Scientist: The target is probable chemoreceptor glutamine deamidase CheD 1, from Methanosarcinaceae.

Its sequence: MADPGIVMVGIGDCAIARCPVKIKTSGLGSCVGVTIYDRHEKIGGLLHTMLPNIKKAGIKDNPTKFTDAGIEYLVAEIIENGGSRRKLEAKLVGGSSMFENSHMNIGERNIKSAKETLKKLGLEIIAEDTGKNYGRTIIFDTLTGDLLIKTMLRGDKVI

The starting nanobody, numbered sequentially along its chain: QVKLEESGGGLVQAGRSLRLSCAASEHTSSVQIMGWFRQAPGKERESVAVILLLSGITSYADSVKGRFTISRDNAKKTLYLQMNSLKPEDTAVYYCAAGRLGRGRYFSWGQGTQVTVSS

Computed backbone of the complex, before any changes:
């Protein structure tokens, strides 16, 4: 008898689940969280990335560490597990600027990479909560497709 | 496993171009990434270029950026490497590779094709 409720996803990782399982990840600062969901098949996944782009022909690194390769992987795995490419929808959360004077602006680069990759895959971003200057925790509900966003000082929001 | 066969190698003068092809004979729909690698005598095999098959996103080694282009013909299931402005240091055996990312990761490799760039 497994814990039926929530699958946890760490930084640089992803998970796929079917209804009624929920998927949770914490610590979205400059990282982004991406959900991919087929609302007809009730299958989806959540990716928590670290860096915007696969670099130097990077076969050595785990692809879910990178926003572009991680989204590619998550979409490919959902399709292999019965999702319909034409029906996949995406939600995007995170990519904040947590620290002053960051010249790299990793948050913005992760947001840009996610949007470009999803566009290349033909997926619509149907909701987003990106940027700003605070951290977020998200919980994705594979039964409904809802994405609960929790913050320390700004209350909860569903998208 | 997918079987890979490279072609298009040969002897070429520096500054010229060459196009490598990689044909897949028993391709499966589960392949997520393909790429070109090379190994010069006495050196370790290094990554040259990769392509993510669903999005078409590419990545290149710094030494070949702007000179080499990876591409794929999805209908023919053929991977290409266009190599322009070739240099003697590009001399190597070039290998095609195909595989899966993440969990269940594997790579299948071709037998290689020799590219020799004369100065």
């Amino acid at each position: 008898m497994a814990d039926p409720g929530i699958v946890m996803v760490g930084i640089g990782d992803c998970a796929i689940a079917r209804c009624p399982v929920k998927i949770k990840t914490s610590g979205l600062g400059s990282c982004v969280g991406v959900t991919i969901y087929d609302r007809h098949e009730k299958i989806g996944g959540l990716l928590h990335t670290m860096l915007p782009n696969i670099k130097k022909a990077g076969i050595k690194d785990n692809p879910t560490k990178f926003t572009d390769a991680g989204i590619e992987y998550l979409v490919a795995e959902i399709i292999e597990n019965g999702g319909s490419r034409r029906k996949l929808e995406a939600k995007l959360v995170g990519g904040s600027s947590m620290f002053e004077n960051s010249h790299m602006n990793i948050g913005e680069r992760n947001i840009k990479s996610a949007k470009e990759t999803l566009k290349k895959l033909g997926l619509e971003i149907i909701a987003e909560d990106t940027g700003k200057n605070y951290g977020r925790t998200i919980i994705f509900d594979t039964l409904t497709g809802d994405l609960l966003i929790k913050t320390m000082l700004r209350g909860d929001k569903v998208i | 496993q997918v079987k890979l066969e490279e072609s298009g190698g040969g002897l070429v003068q520096a500054g010229r171009s060459l196009r490598l092809s990689c044909a897949a004979s028993e391709h499966t729909s589960s392949v997520q990434i393909m790429g070109w690698f090379r190994q010069a005598p006495g050196k370790e095999r290094e990554s040259v270029a990769v392509i993510l098959l669903l999005s078409g996103i590419t990545s290149y080694a710094d030494s070949v950026k702007g000179r080499f282009t990876i591409s794929r013909d999805n209908a023919k299931k053929t991977l290409y490497l266009q190599m322009n402005s070739l240099k003697p240091e590009d001399t190597a055996v070039y290998y095609c590779a195909a595989g899966r990312l993440g969990r269940g990761r594997y790579f299948s490799w071709g037998q290689g094709t020799q590219v020799t760039v004369s100065s």

Colleague: All structures here, and the effects of every substitution, are computed rather than measured.

Scientist: Tighter or looser binding after S55R, in the binder's CDR2?

Colleague: Much looser, by prediction. Ser55 hydrogen-bonds to the target's Glu72 through both backbone and side chain, and rests against target Leu121. With arginine, no reliable pose emerges. Despite its complementary charge, it is probably too long to replace a short hydroxyl. The starting design remains the parent sequence.

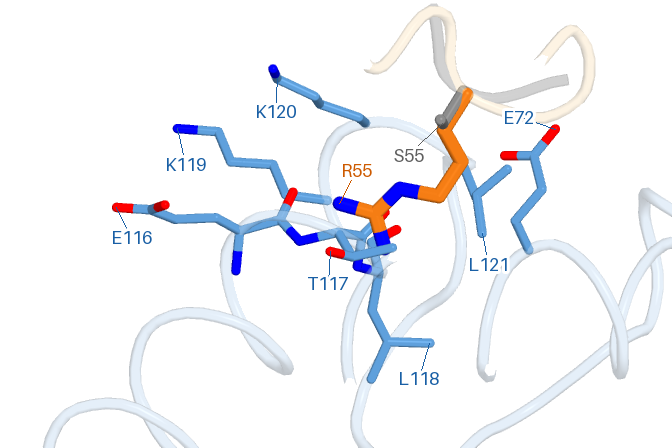
S55R laid onto the parent's pose near target Glu72 and Leu121, with the old side chain gray, the new one orange and target residues blue. In every panel, a dashed line is a polar contact in that particular model; the text follows the consensus of the predictions, so the two can differ.

Scientist: So if I introduce S55D and I57L in CDR2, with L101F and R105L in CDR3, does binding go down?

Colleague: Yes, it is predicted to drop sharply. In the parent, Ile57 lies against the target's Thr117 and Lys120, Leu101 meets its Pro63, and Arg105 grazes its Ile59 and Lys60. This candidate has no dependable placement. Aspartate might repel target Glu72, but the four effects cannot be separated.

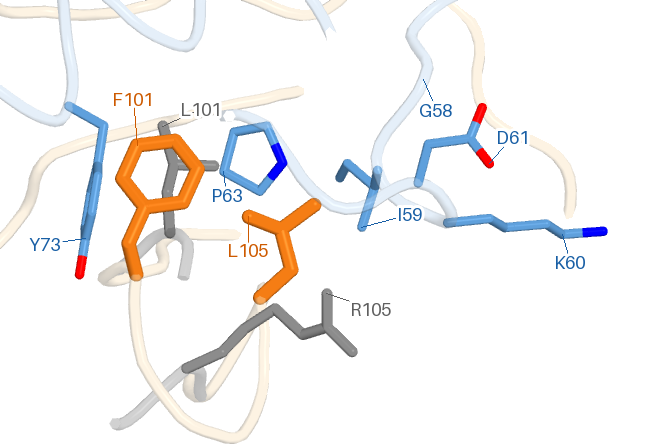
L101F and R105L laid onto the parent's pose, with target Ile59, Lys60 and Pro63.

Scientist: If S55I alone were made, would you call the result a stronger or weaker binder?

Colleague: Far weaker, as modelled. Isoleucine sits against the target's Lys120 and Leu121, but both of serine's hydrogen bonds to Glu72 disappear. The pose shifts, and binder Ile57 trades target Thr117 for Asp68. Hydrophobic contact apparently cannot replace a small side chain that donates a hydrogen bond.

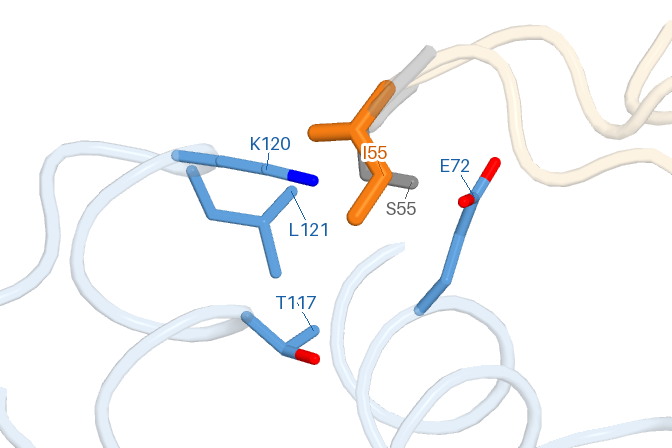
S55I with target Glu72, Lys120 and Leu121.

Scientist: True or false: Q32Y in CDR1, L54I in CDR2, and G102I and R103P in CDR3 would together boost affinity.

Colleague: True, predicted affinity goes up, and this candidate becomes the parent sequence. Gln32 touched the target's Ala76 and hydrogen-bonded to its Glu77; Tyr32 instead lies against Glu72 and Tyr73 on that helix. Binder Ile54 keeps leucine's backbone bond to Glu72 and its contacts with Ala76 and Leu121. Ile102 only skims target Tyr73, while Pro103 gives up arginine's backbone bond to it.

The pose also shifts. Binder Ile33 and Val50 now meet the target's Ile54, and framework Arg45 replaces Phe37 against target Ile59. Binder Arg100 loses its salt bridges to Glu77 and Glu80. Better nonpolar packing may outweigh those losses, though this candidate cannot credit any one substitution.

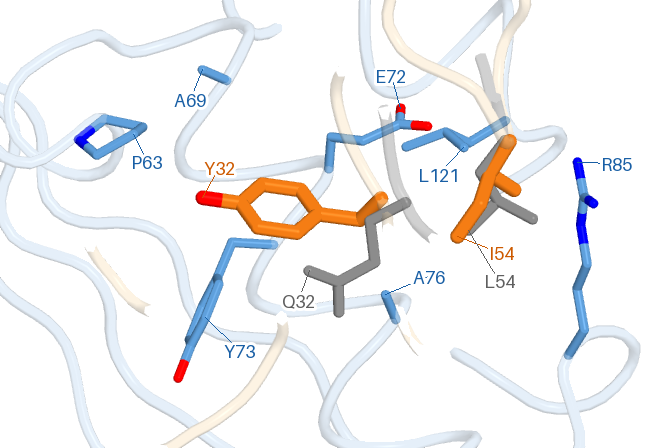
L54I and Q32Y with target Glu72, Tyr73, Ala76 and Leu121.

Scientist: Is Y32R expected to keep, gain or lose binding?

Colleague: Likely to lose a great deal. Arginine forms a salt bridge with the target's Glu80 but abandons tyrosine's contacts with Glu72 and Tyr73. Binder Ile33 also loses target Ile54, and Leu101 loses target Ala76. A flat ring seems more useful here than a charge pair.

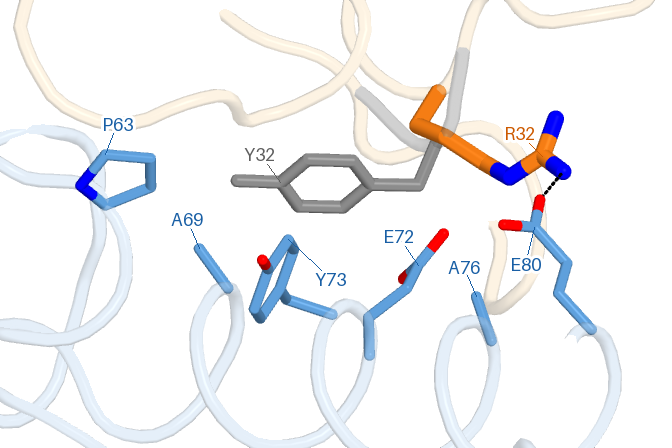
Y32R with target Glu72, Tyr73 and Glu80.

Scientist: Tighter or looser after L101Y?

Colleague: Far looser, the prediction says. In this parent, Leu101 nestles against the target's Tyr73, Ala76 and Glu80. With tyrosine, the binder finds no convincing pose. A longer, rigid ring may fit poorly on a helical patch that suits leucine.

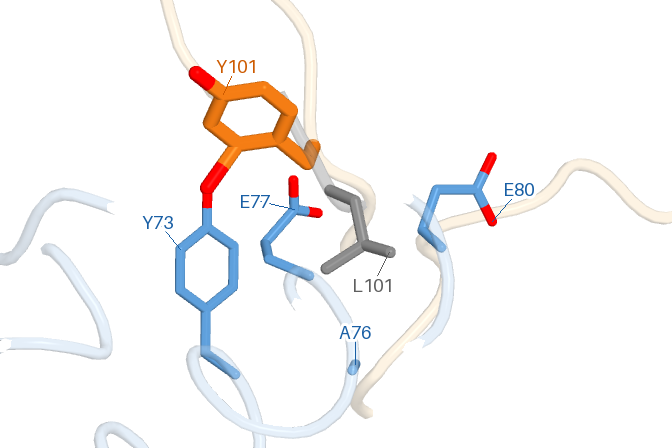
L101Y with target Tyr73, Ala76, Glu77 and Glu80.

Scientist: If I introduce R100Y, next door in CDR3, does binding go down?

Colleague: Yes, computed binding falls steeply. Both side chains only brush the target's Tyr73, so direct contacts don't explain it. Elsewhere, binder Tyr32 gains target Pro63 and Leu101 gains a backbone bond to Tyr73, but Ile33, Val50 and Arg45 lose their hold on the target's Ile54 and Ile59. Arg100 may support the arrangement indirectly.

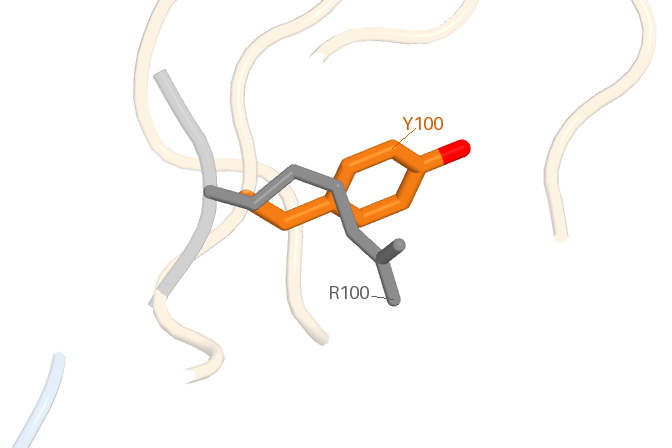
R100Y, with no target residue close enough to be drawn.

Scientist: Would L52G, in CDR2, make a stronger or weaker binder?

Colleague: A much weaker one, by prediction. Leu52 covers the target's Asp68, Ala69 and Glu72, and with glycine there is no trustworthy pose. Removing the side chain presumably leaves a gap against the helix and may loosen the loop that holds Glu72.

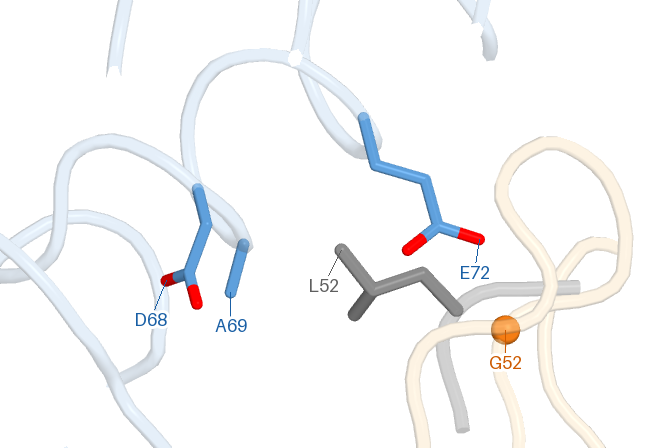
L52G with target Asp68, Ala69 and Glu72.

Scientist: True or false: S30A and Y32N in CDR1, with S55E in CDR2 and Y106L in CDR3, would raise affinity.

Colleague: False; modelled affinity plunges, and the pose becomes uncertain. The parent's Ser30 hardly reaches target Glu80, but Tyr106 lies on the target's Asp61 and Asn62. This candidate removes that ring and Tyr32's, and puts an acid where serine bonded to Glu72. Any of these could contribute.

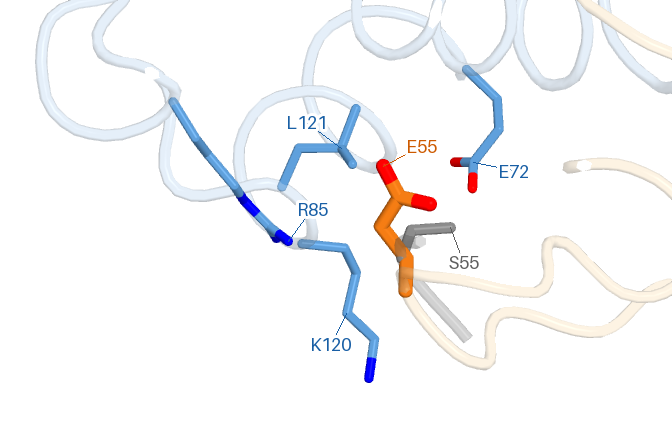
S55E laid onto the parent's pose, with target Glu72, Lys120 and Leu121.

Scientist: Should L101F on its own keep, gain or lose binding?

Colleague: It is expected to lose heavily. Phenylalanine still meets the target's Tyr73 and Ala76, exchanging Glu80 for Glu77, and binder Tyr32 picks up target Pro63. Those modest changes hardly explain the loss. Since both aromatics fare badly here, I infer that shape matters more than tyrosine's hydroxyl.

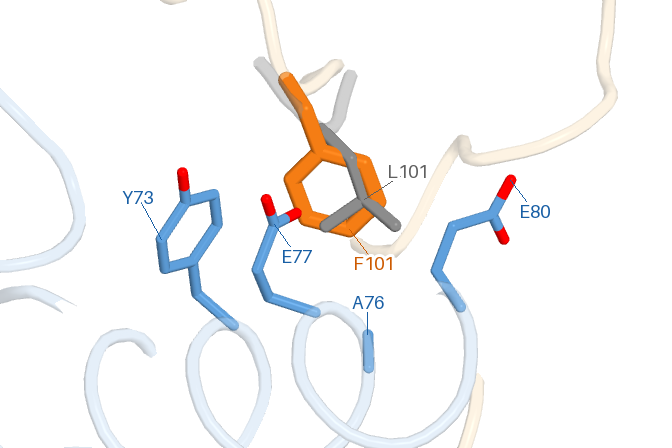
L101F with target Tyr73, Ala76, Glu77 and Glu80.

Scientist: Tighter or looser with S59G, in CDR2?

Colleague: Predicted to be much looser. Ser59 rests against the target's Lys55, which glycine scarcely reaches, and the salt bridge from binder Asp62 to that lysine disappears. Serine may help hold the lysine in place, or keep the binder's backbone steadier than glycine does.

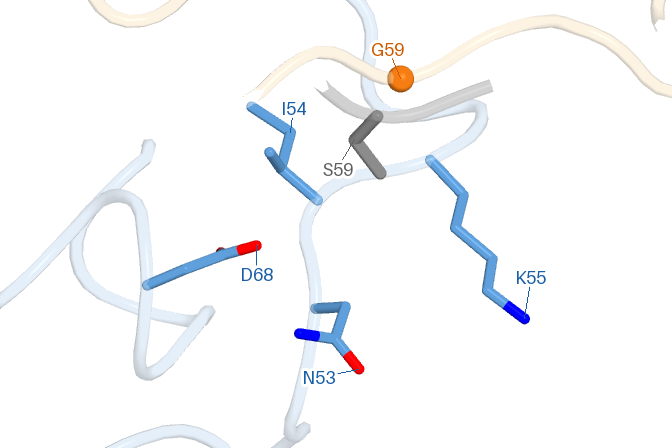
S59G with target Ile54, Lys55 and Asp68.

Scientist: So if I combine V50A and L52V in CDR2 with L101F and F107W in CDR3, does binding go down?

Colleague: Yes, drastically in the prediction, with no credible pose left. The candidate shrinks Val50, which contacts the target's Ile54, and Leu52, which lies on the helix. It also enlarges Leu101 and Phe107, the latter a partner of target Pro63. L101F is already unfavorable alone, so the others cannot be judged individually.

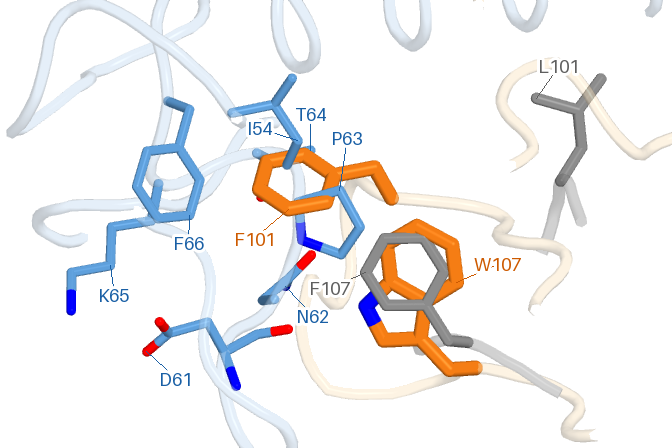
L101F and F107W laid onto the parent's pose, with target Ile54, Asn62 and Pro63.

Scientist: If Y32Q restored the original glutamine, would the binder be stronger or weaker?

Colleague: Considerably weaker, as computed. Glutamine regains its hydrogen bond to the target's Glu77 but gives up the ring's contacts with Glu72 and Tyr73. The pose shifts: binder Ile33 moves from target Ile54 to Ile59, Val50 moves to Ala57, and Arg45 loses Ile59. This isolates Tyr32 as important in the parent, perhaps because it sets how the binder sits on the target.

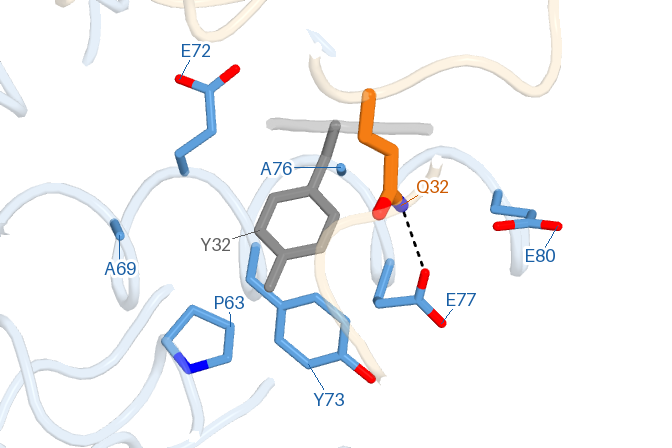
Y32Q with target Glu72, Tyr73 and Glu77.

Scientist: True or false: L52S would boost affinity.

Colleague: False; expected affinity goes far down, and no pose is well supported. Serine probably cannot cover the target's Asp68, Ala69 and Glu72 as leucine does. Together with the glycine result, that suggests a need for nonpolar bulk, even between two acids.

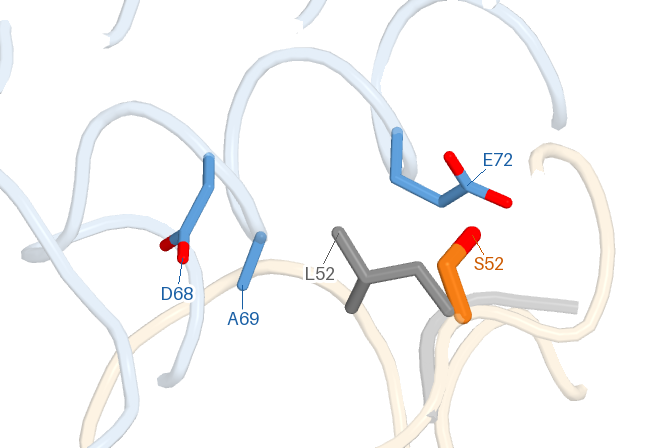
L52S laid onto the parent's pose, with target Asp68, Ala69 and Glu72.

Scientist: Is the binder's I54W variant expected to keep, gain or lose binding?

Colleague: Likely to lose it by a wide margin. Tryptophan keeps the backbone bond to the target's Glu72, still touches Ala76, and reaches Val75 and Ile79. However, it leaves target Leu121, and binder Leu101 comes off Ala76. A compact aliphatic side chain may bridge the two target helices better, without disturbing CDR3.

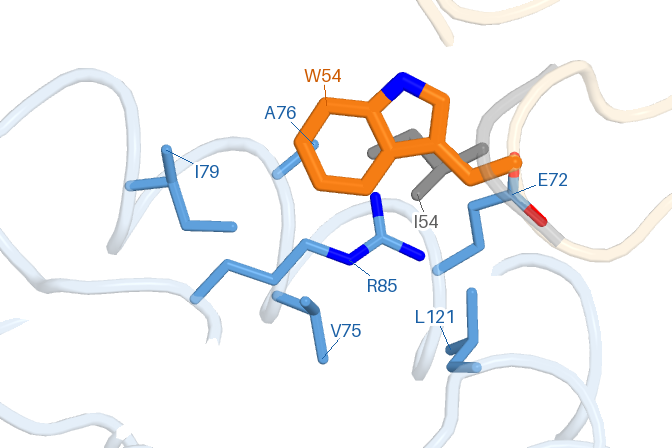
I54W with target Glu72, Val75, Ala76, Ile79 and Leu121.

Scientist: Tighter or looser after I102S, in CDR3?

Colleague: Tighter, by prediction, so this becomes the parent sequence. Ile102 only skimmed the target's Tyr73, and serine makes no lasting contact, so contacts don't explain the gain. A small polar residue may simply suit a position with little to bury.

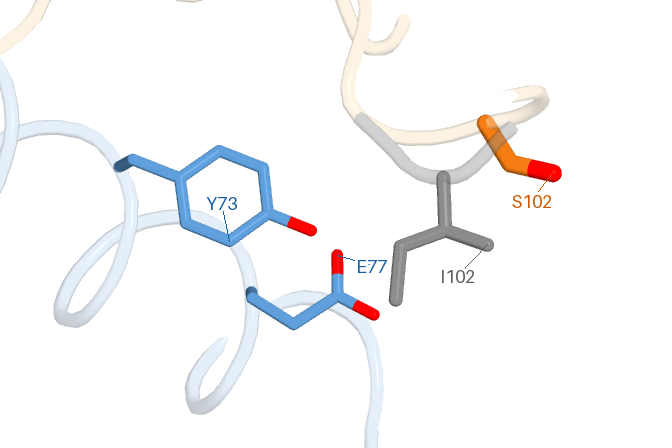
I102S with target Tyr73 and Glu77.

Scientist: Which design comes out best overall?

Colleague: That one, carrying Q32Y, L54I, G102S and R103P relative to the start. It is predicted to bind far better than the starting design, with a confidently modelled interface.

Its sequence: QVKLEESGGGLVQAGRSLRLSCAASEHTSSVYIMGWFRQAPGKERESVAVILLISGITSYADSVKGRFTISRDNAKKTLYLQMNSLKPEDTAVYYCAAGRLSPGRYFSWGQGTQVTVSS

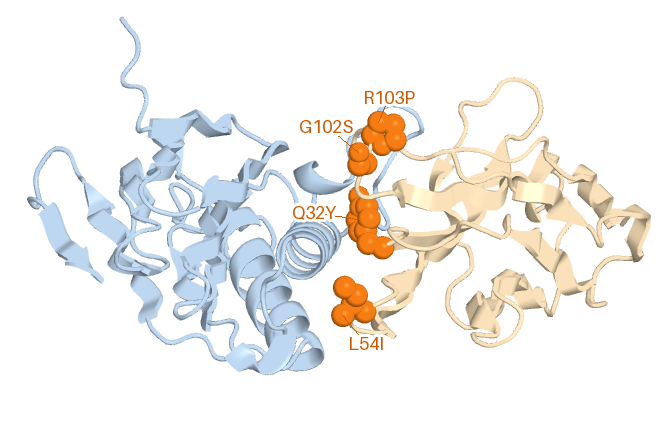
The whole final complex, with the target pale blue, the binder pale orange and side chains that differ from the start as orange spheres.

Scientist: What does this target want from a binder?

Colleague: The predictions favor a CDR2 built around the target's Glu72, with backbone hydrogen bonds from binder residues 53 to 55 and a small hydroxyl at 55. Around that anchor they favor leucine at 52, a compact aliphatic residue at 54, tyrosine at 32 and leucine at 101, all fitted against the same target helix.

The target's loop offers a second hold. Binder Ile33 and Val50 meet its Ile54, Arg45 and Trp109 meet its Ile59, and Asp62 pairs with its Lys55, apparently helped by Ser59. In CDR3, Arg105 forms a salt bridge with target Asp13, while Tyr106 and Phe107 cover target Asp61 to Pro63, though none of those three is varied alone. Arg100 is worth keeping, and serine is preferred to isoleucine at 102.

The predictions argue against bulk at 55, aromatics at 100 or 101, tryptophan at 54, small residues at 52 and glycine at 59. Even on this acidic helix, they disfavor trading the ring at 32 for a salt bridge or hydrogen bond.